# Nanobody design review: a DUF1289 target

The target was a DUF1289 domain-containing protein from Acetobacteraceae.

Target sequence: MAGMASPCIDICKYDEETGWCLGCGMTRKDKKHWKKEKERRPDIRSALPDRMVALAAAGHRIGKDAKRKKA

Starting nanobody sequence: QVQLQESGGGLVQAGGSLRLSCAASGHTFRKLTIGWFRQAPGKEREFVGAIVVAVGLTSYADSVKDRFTISRDNAKNTVYLEMNNLKPEDTAVYYCAAGADSSGLLYRESYADYWGQGTQVTVSS

Computed backbone of the complex, before any changes:
């Protein structure tokens, strides 16, 4: 059983309306399921690109840009 | 805990339409993913479709795509399943199910945290 790399980039900021992580798109429950229920990993990963697009379209700073204000 | 109550089941002729309701209580409705499963006699329970309540995103099983529509009414804490062009193969007990976040991941019954009691839909030819 091969492990799948986590989408988490250690950014702990979430959109209040959806609960999606601004860094990776996972919810807090997605992150728990990623660790505890490996069967869910493909489903969780496949959902993230659309969430990230939606977050960016809503004006959020996403991915690595989500962690800090601009200098 | 979340409580889910289905209603609207019944007998309908093939080609007809029916609307099921799922009323949710006991958790913030907007933070749920709510969906529908169905179980025909002698078969395993299967995913029908789901809605991410916070944003209204829907997903459907291929077998019901374009015939079934899921919608929400935030004022009534209720999700609807509108079933059109019904076929005898749609005969089943329909269950409302919920996940406690906006992940949208309900296509396996093991992903559901909460379940309703079920409502029978029978489609006659």
């Amino acid at each position: 059983m091969a492990g799948m790399a986590s989408p988490c980039i250690d950014i702990c900021k979430y959109d209040e309306e959806t609960g999606w992580c601004l860094g990776c798109g996972m919810t807090r429950k997605d992150k728990k399921h990623w660790k505890k229920e490996k069967e869910r990993r493909p489903d969780i990963r496949s959902a993230l690109p659309d969430r990230m697009v939606a977050l960016a379209a809503a004006g959020h700073r996403i991915g690595k840009d989500a962690k800090r204000k601009k200098a | 805990q979340v409580q889910l109550q289905e209603s609207g089941g019944g007998l309908v002729q093939a080609g007809g339409s029916l609307r099921l309701s799922c009323a949710a209580s006991g958790h913030t409705f907007r933070k749920l993913t709510i969906g529908w499963f169905r179980q025909a006699p002698g078969k395993e329970r299967e995913f029908v479709g789901a809605i991410v309540v916070a944003v209204g995103l829907t997903s459907y099983a291929d077998s019901v795509k374009d015939r079934f529509t899921i919608s929400r009414d935030n004022a009534k804490n209720t999700v609807y399943l509108e079933m059109n062009n019904l076929k005898p193969e749609d005969t089943a007990v329909y269950y409302c199910a919920a996940g406690a976040d906006s992940s949208g991941l309900l296509y396996r019954e093991s992903y559901a945290d909460y379940w309703g009691q079920g409502t029978q839909v029978t489609v006659s030819s």

All structures here were computed, and the binding outcomes drawn from them are predictions, not measurements.

## Mutant 1

Two mutations in the binder's CDR3 loop, D to L at position 101 and S to D at position 110, lowered predicted affinity. Together they moved a negative charge along the loop. Neither this mutant nor the starting nanobody could be placed reliably on the target, so no contact explained the drop. The starting sequence remained the working design.

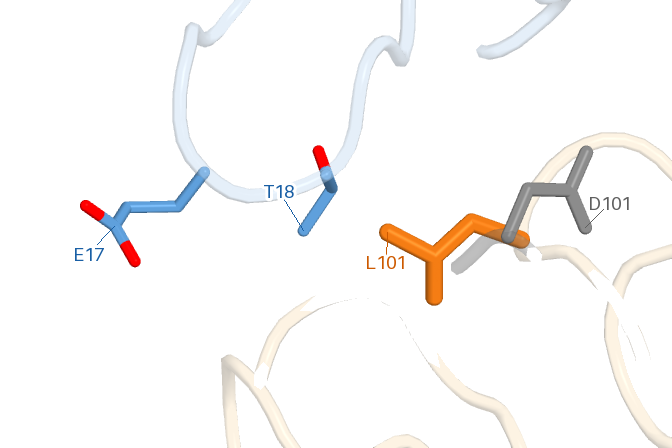
D to L at binder position 101, with the old binder laid onto the new pose, the old side chain in gray, the new one in orange and target E17 and T18 in blue. These views use one predicted model apiece and draw its polar contacts as dashes; only those that persist from model to model count as bonds in the text.

## Mutant 2

CDR3 received L to I at position 105, R to H at position 108 and D to Y at position 113, and computed binding went down. The mutations reshaped a hydrophobic side chain and replaced two charged ones with rings. Without a dependable model of the complex, their effects could not be traced.

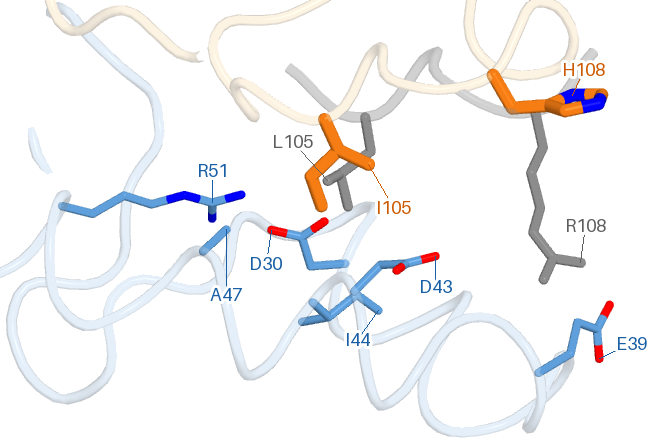
L to I at position 105 and R to H at position 108, shown with target D43, I44, A47 and R51.

## Mutant 3

With S to Y at position 102 and L to G at position 105, predicted affinity was essentially unchanged. CDR3 gained an aromatic ring at one site and lost a side chain at another, but its placement stayed uncertain. Neither mutation was kept.

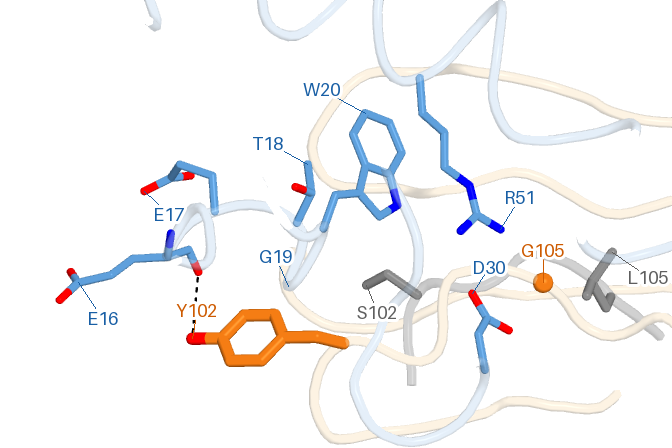
S to Y at position 102 and L to G at position 105, shown with target T18, W20, D30 and R51.

## Mutant 4

Changing D to H at position 101 and R to A at position 108 sent computed binding down. CDR3 gave up an acidic and a strongly basic side chain. Whether either had a partner on the target could not be judged from such uncertain structures.

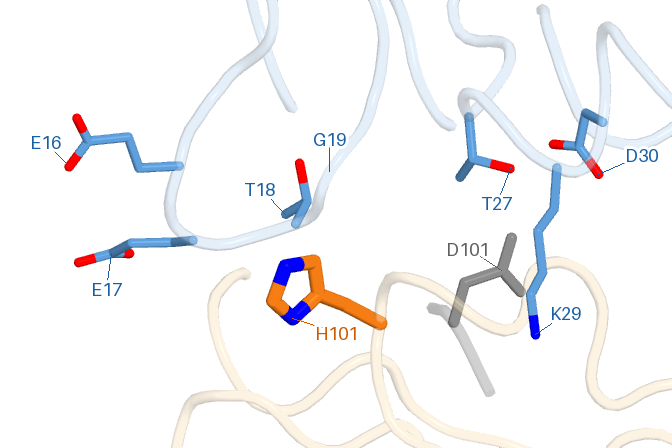
D to H at position 101, shown with target T18, T27, K29 and D30.

## Mutant 5

The pairing of S to N at position 102 with Y to H at position 111 had lower predicted affinity than the working design. Position 102 stayed polar and position 111 stayed aromatic. No clear binding mode emerged to account for the loss.

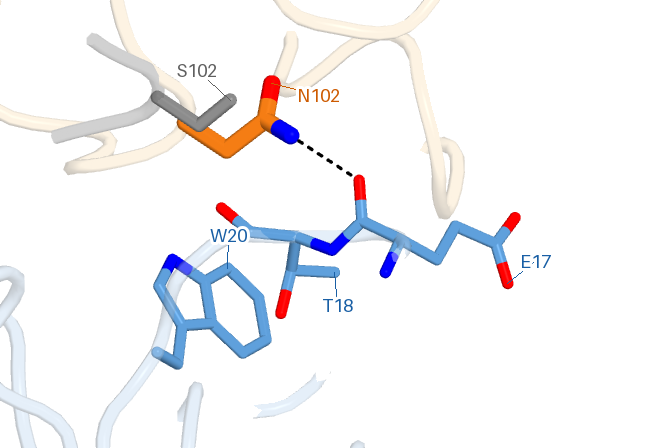
S to N at position 102, shown with target E17, T18 and W20.

## Mutant 6

A to N at position 54 in CDR2, together with Y to D at position 111 in CDR3, left computed binding about level. Both sites became more polar, and the complex remained poorly defined. The starting sequence was retained.

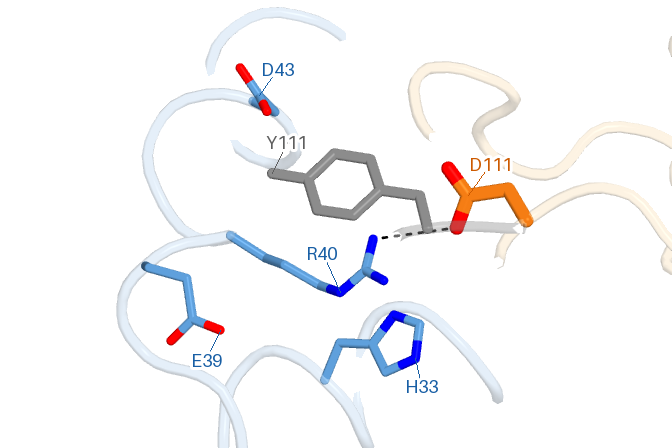
Y to D at position 111, shown with target H33, E39, R40 and D43.

## Mutant 7

After L to N at position 57 in CDR2 and S to I at position 103 in CDR3, predicted affinity was lower. One loop lost a hydrophobic side chain while the other gained a branched one. The models were again too uncertain to offer a structural reason, and both mutations were dropped.

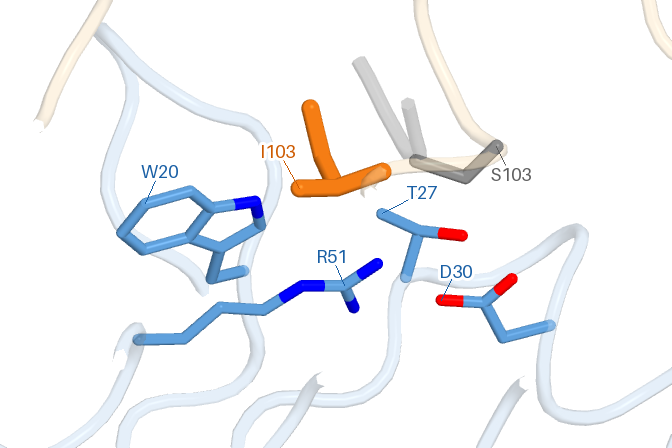
S to I at position 103, shown with target W20, T27, D30 and R51.

## Mutant 8

G to L at position 99 and S to P at position 102, both in CDR3, gave much higher predicted affinity. For the first time, the nanobody took a well-defined position on the target. Binder P102 rested against T18 in a target loop, and the backbone of neighboring S103 hydrogen-bonded to target W20 and R51. Binder L99 had no consistent contact with the target.

Replacing glycine and introducing proline both restrict a backbone, so the pair may have steadied CDR3 in a suitable shape. Neither was tested alone, so the gain belonged to both together. This mutant became the working design.

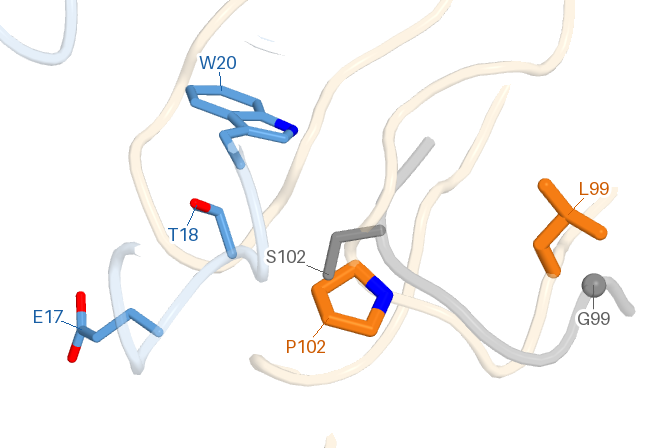
S to P at position 102 and G to L at position 99, shown with target E17, T18 and W20.

## Mutant 9

With P to I at position 102 and S to G at position 103, computed binding went up. Binder I102 lay against target T18 as proline had, a reasonable match for threonine's methyl group. Binder G103 kept the backbone hydrogen bonds to target W20 and R51 and also bonded to the backbone of T18. Elsewhere, binder D101 lost its salt bridge with target K29.

Having no side chain, glycine may have let the two backbones approach more closely, although isoleucine could also have contributed. Both mutations were carried forward.

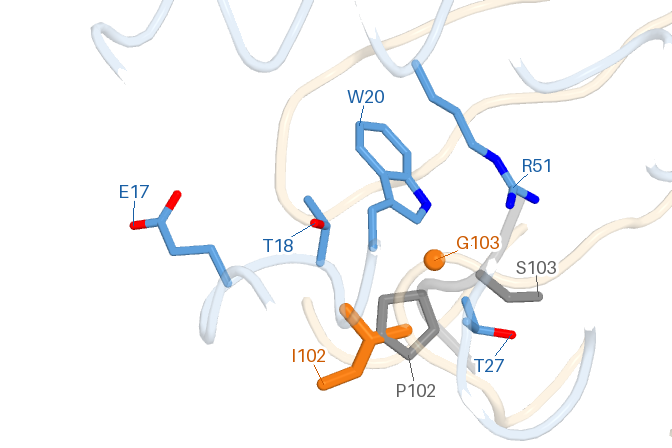
S to G at position 103 and P to I at position 102, shown with target T18, W20 and R51.

## Mutant 10

R to H at position 30 in CDR1 and G to Q at position 103 made predicted affinity far lower. In the working design, binder R30 only grazed target E17, whereas G103 hydrogen-bonded to target T18, W20 and R51. The mutant could no longer be placed reliably. Crowding by glutamine at that close backbone contact seemed the likelier cause, though the mutations were not separated.

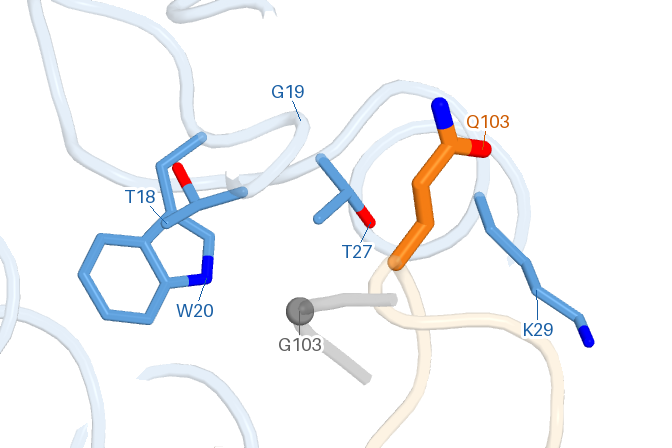
G to Q at position 103, shown with target T18, W20, T27 and K29.

## Mutant 11

When G to M at position 104 was combined with Y to Q at position 111, computed binding fell steeply. Binder G104 had only brushed target R51, but Y111 had leaned on the helical target residues R40 and D43 and hydrogen-bonded to D43. The mutant had no settled binding mode. Glutamine lacks tyrosine's broad packing surface, and methionine may not have fitted where glycine sat, so either could have been responsible.

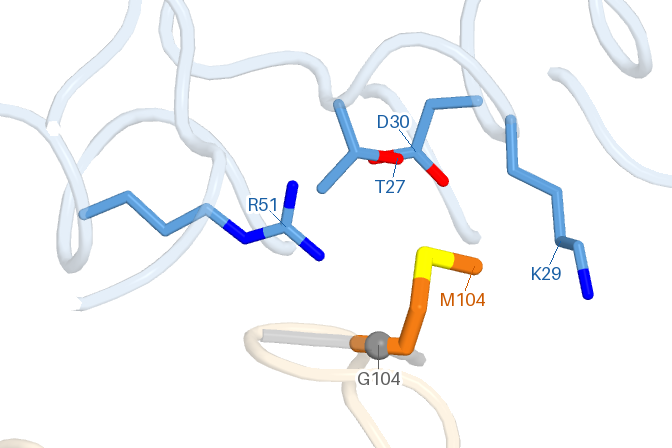
G to M at position 104, shown with target T27, K29, D30 and R51.

## Mutant 12

L to P at position 105 with R to V at position 108 produced much lower predicted affinity. Binder L105 had nestled against target D43 and I44, and binder R108 had formed a salt bridge with D43. After the mutations, the interface became uncertain. Valine cannot pair with a charge, and proline may have bent the loop while offering less surface, so both plausibly disturbed contact with this target helix.

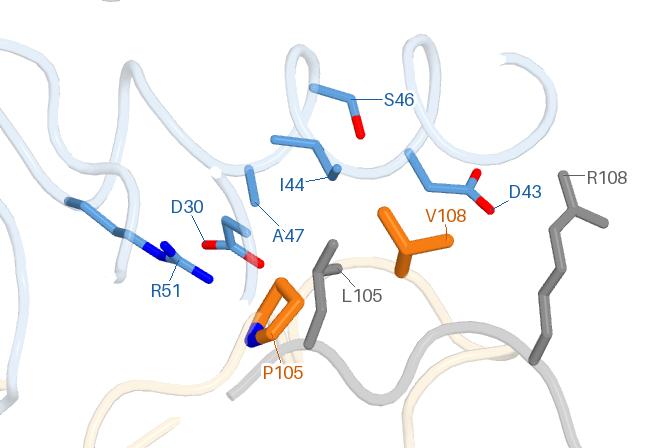
L to P at position 105 and R to V at position 108, shown with target D43, I44 and A47.

## Mutant 13

I to N at position 102 and G to Q at position 103 drove computed binding sharply down. Binder N102 still touched target T18, but Q103 lay against target K29, without glycine's backbone hydrogen bonds to T18, W20 and R51. A new salt bridge between binder R30 and target E17 evidently did not compensate. The lost hydrogen bonds offered a plausible explanation, and the more polar residue at 102 may have added to the cost.

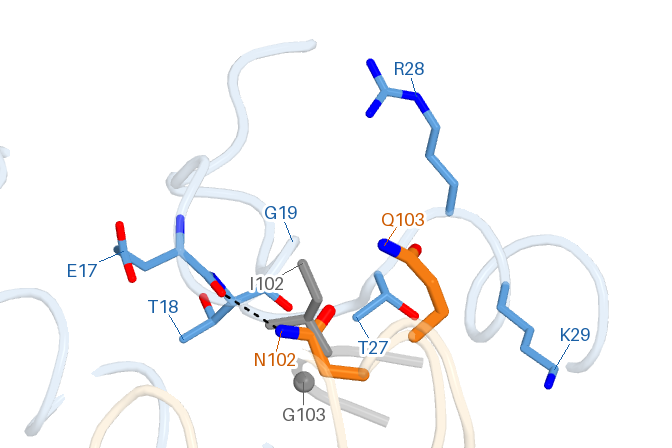
G to Q at position 103 and I to N at position 102, with the old binder laid onto the new pose and target E17, T18 and K29 shown.

## Mutant 14

Three CDR3 mutations, D to E at position 101, Y to R at position 107 and R to K at position 108, raised predicted affinity. Binder D101 had rested against target K29. The longer E101 kept that contact and added a hydrogen bond to target T27, though it also sat near the like charge of target D30. Binder R107 retained tyrosine's contact with target D43 but lost that with A47, while K108 preserved the salt bridge to D43.

The added hydrogen bond and the extra positive charge near acidic D43 could each have helped. All three mutations entered the working design.

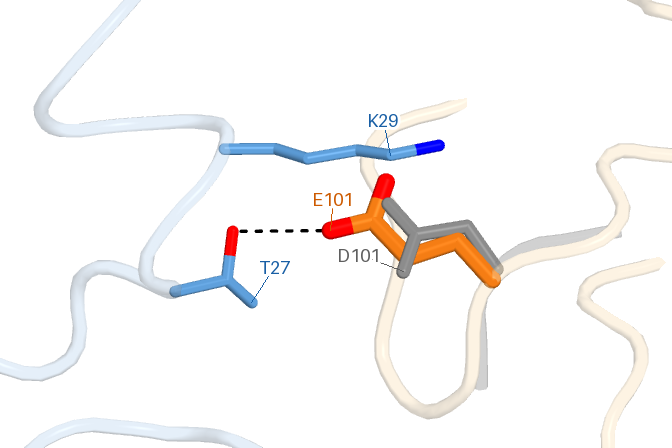
D to E at position 101, shown with target T27 and K29.

## Mutant 15

With R to D at position 30 and G to F at position 103, predicted affinity was far lower. The mutant's placement was unreliable, leaving only the earlier contacts as a guide. A phenyl ring probably could not fit where binder G103 had met the target loop. Aspartate at 30 may also have been repelled by target E17, although the original contact there was marginal.

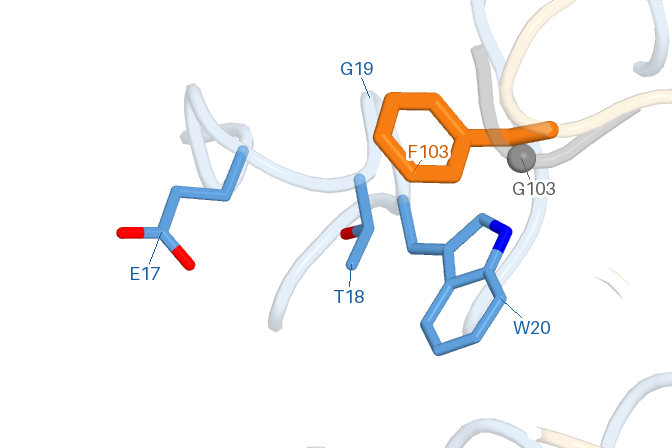
G to F at position 103, shown with target E17, T18, G19 and W20.

## Mutant 16

V to L at position 55 in CDR2, G to S at position 103 and K to R at position 108 brought computed binding down a long way. Binder V55 had sat against target T18 and W20, the loop residues that G103 also engaged, and binder K108 had paired with target D43. No well-defined complex remained.

Both S103 and R108 had been present in well-defined complexes earlier, so neither was inherently incompatible. The larger leucine may have crowded the target loop, perhaps together with the restored serine, but this was not isolated.

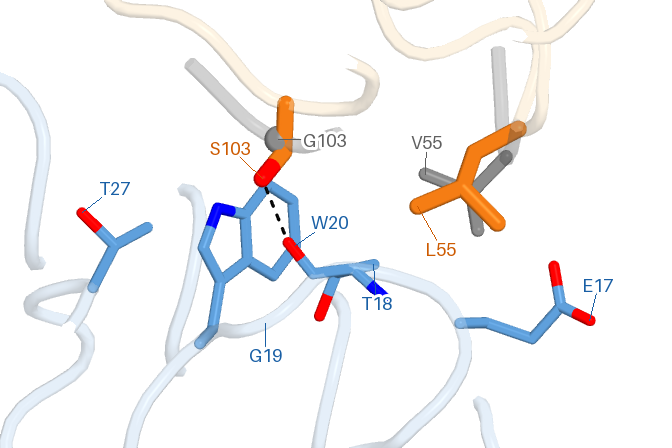
G to S at position 103 and V to L at position 55, shown with target T18, W20 and T27.

## Mutant 17

The combination of R to P at position 30, G to Y at position 103 and Y to A at position 111 had much lower predicted affinity. Its orientation on the target was unresolved. Tyrosine added bulk where binder G103 had bonded through its backbone, and alanine removed the ring and hydroxyl that had engaged the target helix at R40 and D43. Either could have explained the loss, and proline may also have altered CDR1.

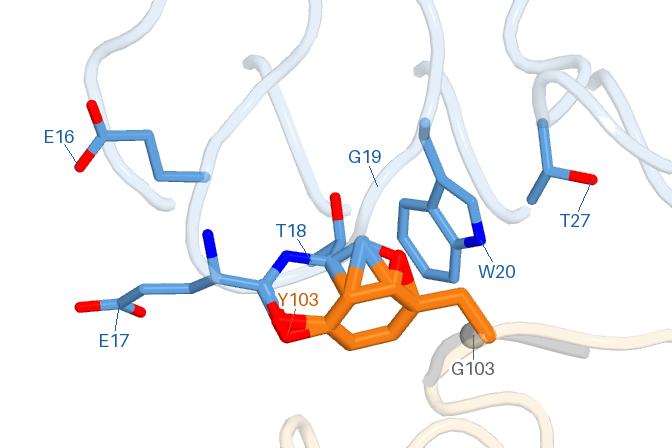
G to Y at position 103, shown with target E17, T18, W20 and T27.

## The final design and what the predictions favor

Mutant 14 was the best design overall, with a confidently modeled interface and far higher predicted affinity than the start. It combined the mutations retained from mutants 8, 9 and 14, all in CDR3: G to L at position 99, D to E at 101, S to I at 102, S to G at 103, Y to R at 107 and R to K at 108.

Final sequence: QVQLQESGGGLVQAGGSLRLSCAASGHTFRKLTIGWFRQAPGKEREFVGAIVVAVGLTSYADSVKDRFTISRDNAKNTVYLEMNNLKPEDTAVYYCAALAEIGGLLRKESYADYWGQGTQVTVSS

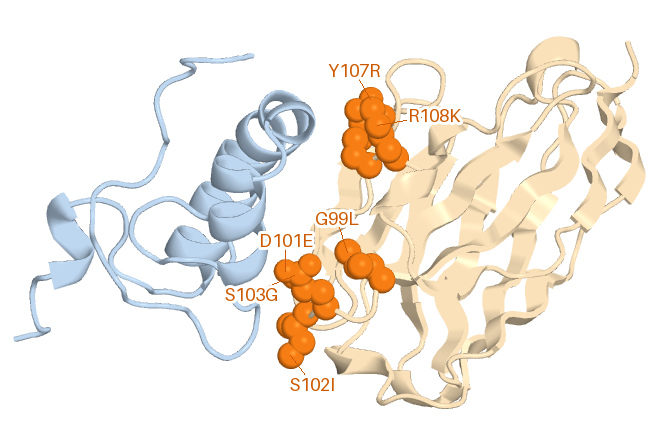
The final complex, with the target in pale blue, the binder in pale orange and the side chains that differ from the start as orange spheres.

At the target loop bearing T18 and W20, the predictions favored a close backbone approach flanked by nonpolar side chains. Binder G103 hydrogen-bonded to both residues and to target R51, with binder I102 against T18. In CDR2, V52, V55 and L57 covered target W20, and L57 also reached target D50 and R51. Glutamate at binder position 101 met target T27 and K29, while binder L99 may have supported the shape of CDR3.

Around target D43, the favored arrangement was a hydrophobic residue at binder position 105, positive side chains at 107 and 108, and a hydrogen-bonding aromatic at 111. Both lysine and arginine formed the salt bridge from 108.

The predictions argued most consistently against bulk at binder position 103. Mutants that enlarged 55 or 104, or removed the side chains engaging target D43, also fared poorly once the interface was established. Because every mutant carried several mutations, these preferences for individual positions remain inferences.